# Changing a minibinder against a SUI1 domain

Our target was a SUI1 domain-containing protein from Bacteroidales.

Target sequence: MADWKKRLGVLYSTNPDFDYERTDSSQSIETLPEERQELRISISRRHRAGKEVSLITGFVGSEGSLEELGKLLKQRCGVGGAVKQGEIIIQGDQRDKLLEILLSLGYKRTRKA

Starting binder: SKPMIRAILEKTFLKKHKIKMKKFKRLAKKAAGGDEKAKKQAMEAKQDILSNVFEFQLELDELDQ

Computed backbone of the complex, before any changes:
Amino acid sequence: MADWKKRLGVLYSTNPDFDYERTDSSQSIETLPEERQELRISISRRHRAGKEVSLITGFVGSEGSLEELGKLLKQRCGVGGAVKQGEIIIQGDQRDKLLEILLSLGYKRTRKA
Amino acid sequence: SKPMIRAILEKTFLKKHKIKMKKFKRLAKKAAGGDEKAKKQAMEAKQDILSNVFEFQLELDELDQ
């Protein structure tokens, strides 16, 4: 009764494709503790039709951890943003506010680039 | 043509945006009436709208490249 059903457990899932989308993306990259992250905050205008965005780069960790940080920063700044290609993009020039927030969260190595 | 594609993307986005604005306005009304659960939901809906607008702006910028 035992182990063969466990090996076939995915077959008895409600949706194998759905599980595949949610679980197979093994974000196995270890997320560094915040005090070991070397985040850099810069400004960019070339990707946004001349409008300024703030870029946060240098994050080492899982995509999920990066998404969570990006969500927090967007909420704290009260503006739109996105997470793309290992970077957090925040609408406008939020560098001073982002630095304050990141330092308060324990990202003590954060610097403006 | 890029102007035609842009117009289609804008129409599609605005349709979705209108729906999200209705949800936000409903939650904001409840929040103004003192509903604490609605306050949290309104804040989340507002952030969702802000992010969707920003992401759409990024999409339009990529189209123009």

All structures and effects on binding here were computed, and none was tested at the bench.

## Facing the target's G81 strand and R48 loop

We begin with E55M, which, per the model, probably impaired recognition of the target relative to the start, our first working design. E55, on the binder's second helix, only grazed target G81 and A82. Methionine left no reliable pose, a result those faint contacts did not explain.

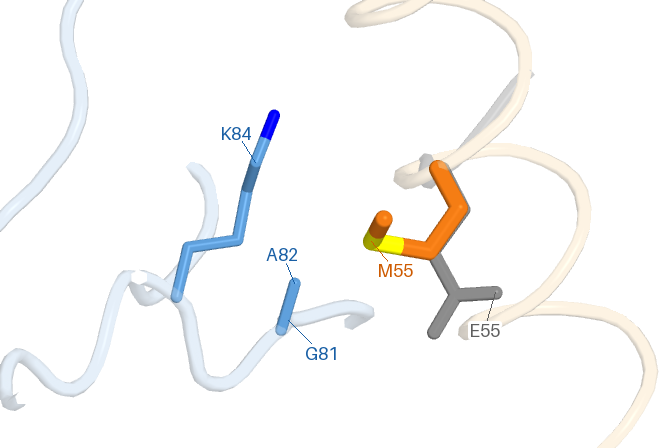
E55M overlaid on the earlier pose near target G81, A82 and K84, with the old side chain gray, the new one orange and target residues blue. These views use one predicted model apiece and draw its polar contacts as dashes; some don't hold up in repeat predictions, and the text doesn't count them.

The next trial paired E55D with E62L, and the predicted interaction lost strength against the working design. Binder E62 had formed a salt bridge with target K84, which leucine cannot do. That loss may have mattered, but the pose was uncertain and neither change was tried alone.

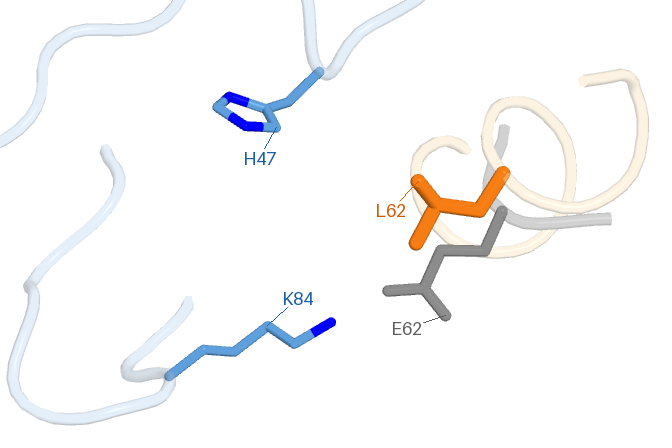
E62L overlaid on the earlier pose near target H47 and K84.

Q57L came out ahead in the computed comparison and entered the working design. Glutamine had merely brushed target K51, whereas leucine packed against target R48 and A49. The pose shifted too, bringing binder F54 and L58 against target A49, and L58 against target R46. Plausibly, leucine suited the nonpolar surface offered by an alanine and an arginine's stem.

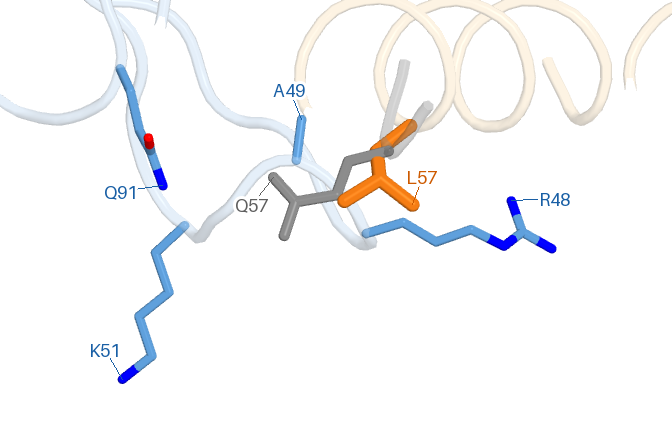
Q57L among target R48, A49, K51 and Q91.

With F54N and D64I, the modeled association seemed to deteriorate sharply, and no dependable pose emerged. Binder F54 had rested on target A49, V53, G80, G81, I89, I90 and Q91, while binder D64 formed a salt bridge with target R48. The variant gave up both a broad ring and a complementary charge, so either could have been responsible.

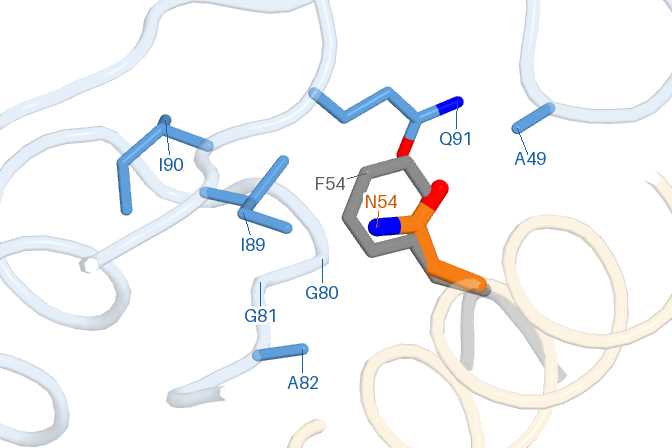
F54N overlaid on the earlier pose near target G80, G81 and I89.

Per the model, F54Y probably impaired recognition severely. Tyrosine adds only a hydroxyl to that ring, yet the binder could no longer be placed with confidence. We might infer that the site had no room or suitable partner for a polar tip.

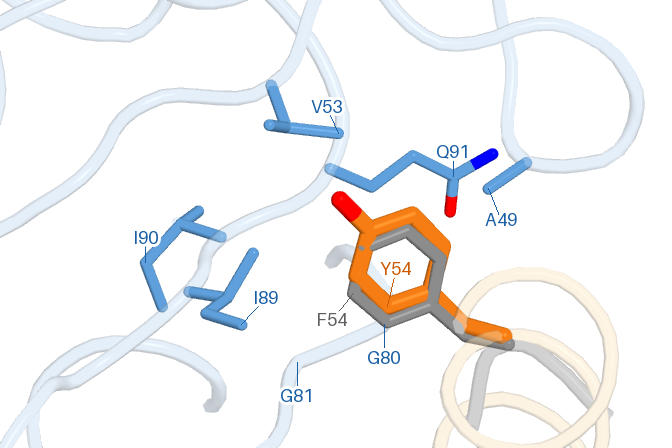
F54Y overlaid on the earlier pose near target V53, I89 and Q91.

## The target's K74 edge and R48 loop

The variant carrying Q47Y and S51D lost a great deal of predicted strength. Binder Q47 had touched target Q75 and hydrogen-bonded to the V79 backbone; tyrosine instead lay against target G78. At binder position 51, aspartate kept serine's bond to the target G81 backbone and replaced its hydrogen bond to target K74 with packing and a salt bridge. Apparently the new charge pair did not cover the costs.

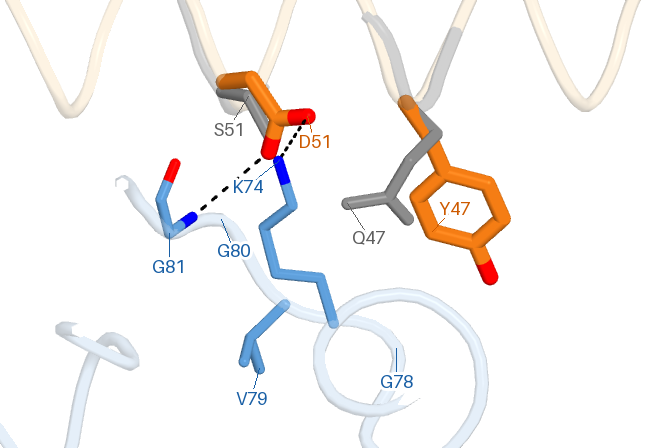
Q47Y and S51D near target K74, G78, V79 and G81, with the old binder overlaid on the new pose.

Against the working design, Q47E was predicted to bind worse. Glutamate still touched target Q75 but lost the bond to the V79 backbone, perhaps because it lacks glutamine's hydrogen bond donor. Elsewhere, binder I5 gained contact with target W4, and binder D61 lost its bond to the target H47 backbone.

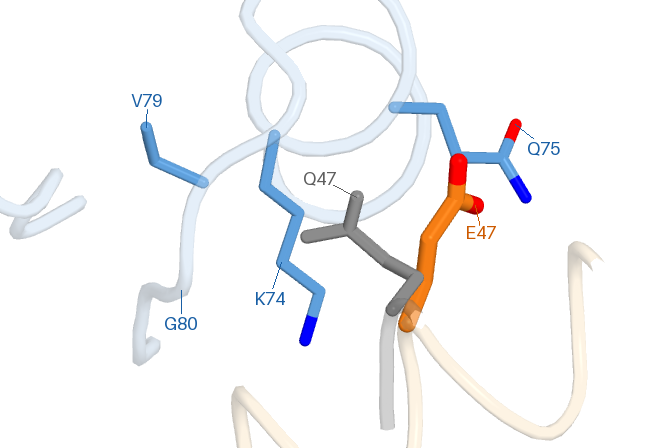
Q47E beside target K74, Q75 and V79.

With Q47R and L60P, the computed association seemed to weaken greatly, leaving no trustworthy pose. Binder L60 had met target R48 through packing and a backbone hydrogen bond. Proline may have distorted the helix there, or arginine may have forfeited glutamine's bond to target V79.

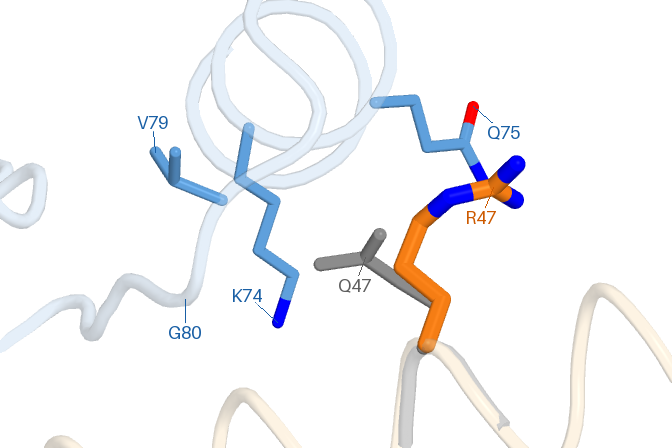
Q47R overlaid on the earlier pose near target K74, Q75 and V79.

S51Q with D61Q, according to the model, probably did severe harm to recognition. Binder D61 had bonded to the backbone of target H47, R48 and A49 and formed a salt bridge with R48, while binder S51 linked target K74 and G81. Longer, neutral glutamines may have fitted poorly, though no convincing pose was available to show it.

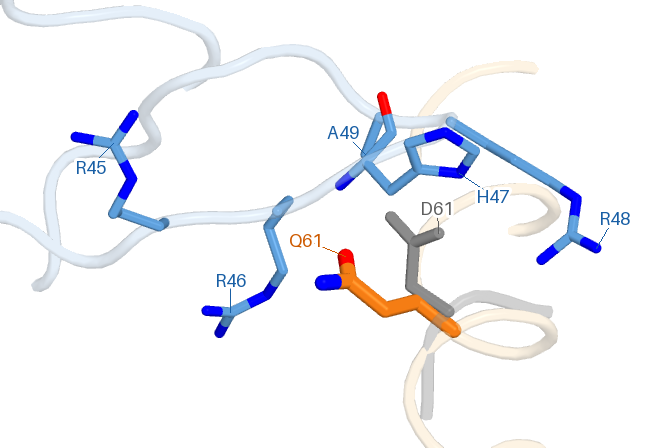
D61Q overlaid on the earlier pose near target H47, R48 and A49.

The variant carrying E10R and S51N gained predicted strength, and both changes joined the working design. Asparagine kept the bond to the target G81 backbone and packed against target K74, where serine had hydrogen-bonded. Binder D61 lost its bond to target H47. Position 10, on the binder's first helix, had no lasting target contact before or after, which makes asparagine the tempting explanation, but this trial did not isolate it.

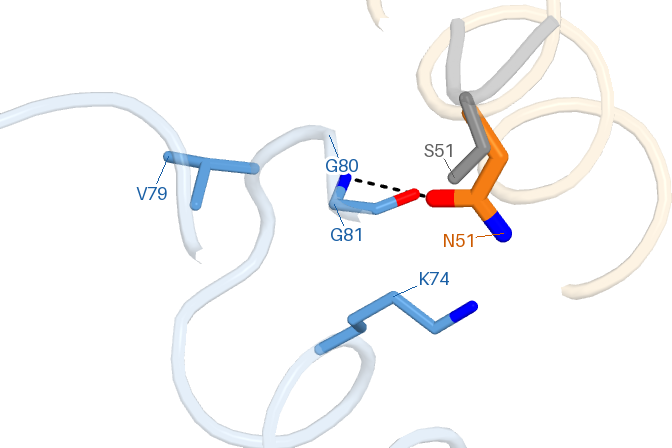
S51N beside target K74 and G81.

Q47Y with L57E fell far behind the new working design in the predictions and gave no reliable pose. Binder Q47 had lain against target K74 and Q75 while bonding to V79, and binder L57 had leaned on target R48. Glutamate might look like a natural partner for that arginine, but any benefit was invisible alongside the tyrosine.

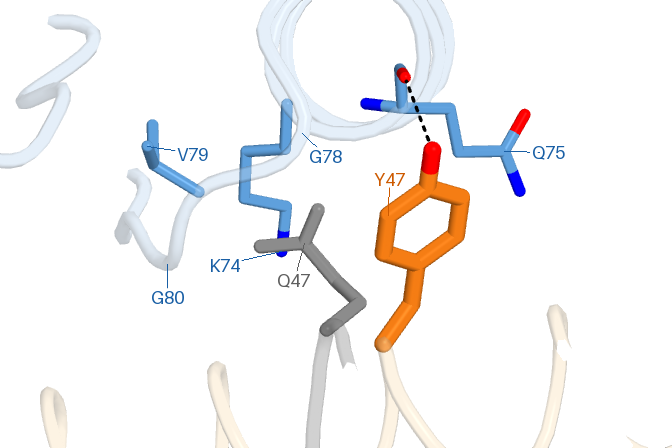
Q47Y near target K74, Q75, G78 and V79.

With Q47N, the modeled association seemed to deteriorate badly. Asparagine carries the same amide on a chain one carbon shorter, and it sustained none of glutamine's contacts. Binder L50 also lost target V79, and binder F54 lost target I89. Reach, it appears, mattered along with chemistry.

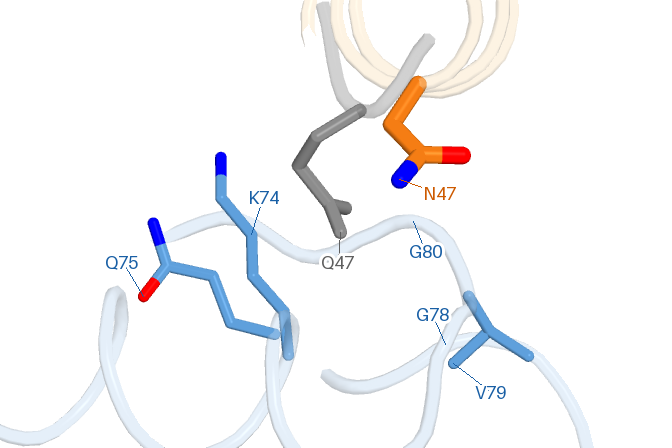
Q47N near target K74, Q75 and V79.

## The target's R48 loop and the binder's periphery

Per the model, L58I with D64N probably impaired recognition. At binder position 58, leucine had only skimmed target R46, A82 and I89, whereas isoleucine packed against R48 and I89. Binder F54 also gained contact with target R48, and binder Q65 bonded to the target R46 backbone. However, target R48 lost its salt bridge with binder position 64 and its backbone bond with binder D61, which may have outweighed those gains.

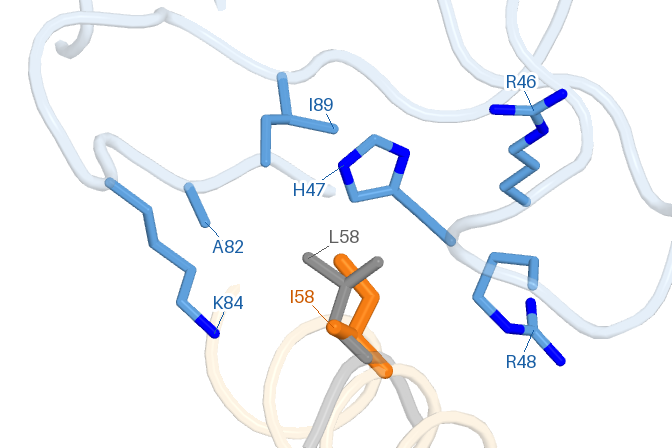
L58I among target R46, R48, A82 and I89.

The variant with I5V and M43K made a stronger predicted interaction and became the working design. These changes trimmed a side chain on the binder's first helix and added a charge to its second. Neither position touched the target consistently before or after, so the contacts did not explain the gain.

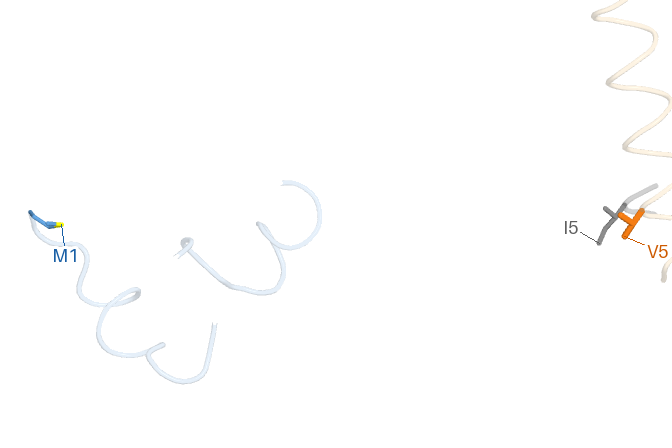
I5V shown with target M1.

## Across the target from K74 to A49

N51D was computed to bind worse than the working design. Aspartate preserved the packing against target K74 and the bond to the G81 backbone, and even added a salt bridge with K74. Perhaps shielding a charge from water cost more than the bridge returned; the contacts alone gave no answer.

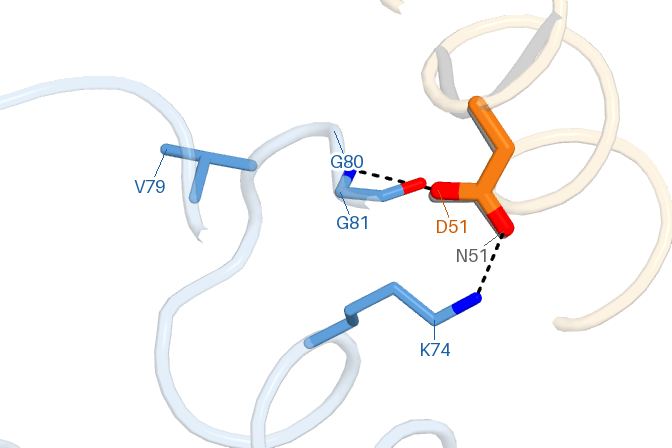
N51D beside target K74 and G81.

With F54Y, now in this later background, the predicted association again seemed to deteriorate steeply. Phenylalanine had nestled among target A49, V53, G80, G81, A82, I89 and Q91, while tyrosine yielded no dependable pose. The repeat supported the idea that this site tolerated a hydroxyl poorly.

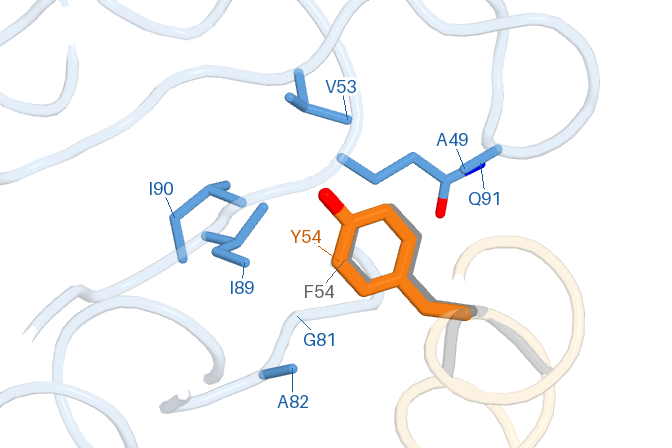
F54Y overlaid on the earlier pose near target A49, V53, A82 and I89.

L57R, by the model's estimate, probably weakened recognition. Leucine had packed against target R48 and A49, but arginine only grazed target Q91. Binder F54 and L58 lost target A49, and binder E55 lost target A82. Like the original glutamine, arginine was presumably too polar for this patch, and target R48 may also have repelled it.

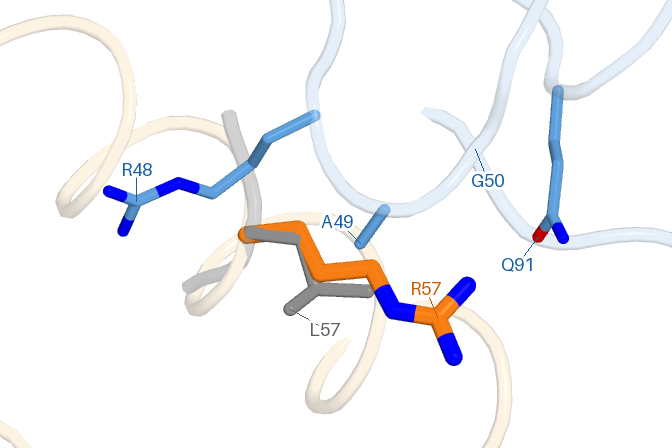
L57R near target R48, A49 and Q91.

## The whole interface

The best design carried I5V, E10R, M43K, S51N and Q57L, and was predicted to bind far better than the start, with a confidently modeled interface.

Final binder: SKPMVRAILRKTFLKKHKIKMKKFKRLAKKAAGGDEKAKKQAKEAKQDILNNVFEFLLELDELDQ

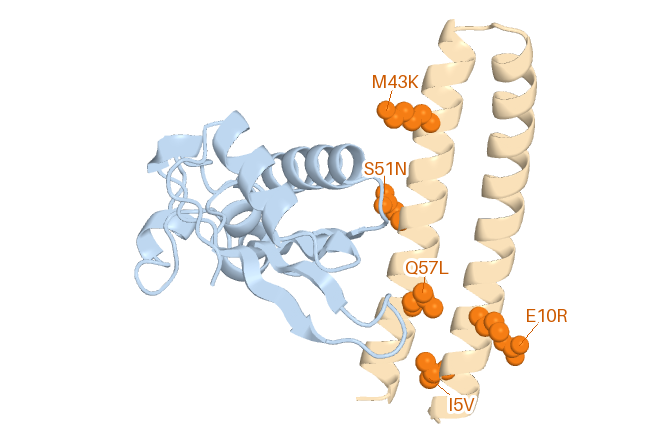
The final complex, with the target pale blue, the binder pale orange and side chains that differ from the start as orange spheres.

So what did this target want? The predictions favored an interface carried by the binder's second helix, with a nonpolar middle: phenylalanine at 54 against the target's strands and leucine at 57 against its R48 and A49, supported by binder L50, L58 and L60.

At one end, they favored neutral amides, with binder Q47 reaching the target V79 backbone and binder N51, introduced in a paired change, bonding to target G81. At the other, they favored keeping acids: binder D61 and D64 against target R48, and binder E62 against target K84, though these were only changed in pairs. They also favored retaining binder E55.

The predictions argued against polar groups at binder position 54, arginine at 57, aspartate at 51, and a shorter or acidic side chain at 47. An added salt bridge or extra packing did not guarantee better predicted binding.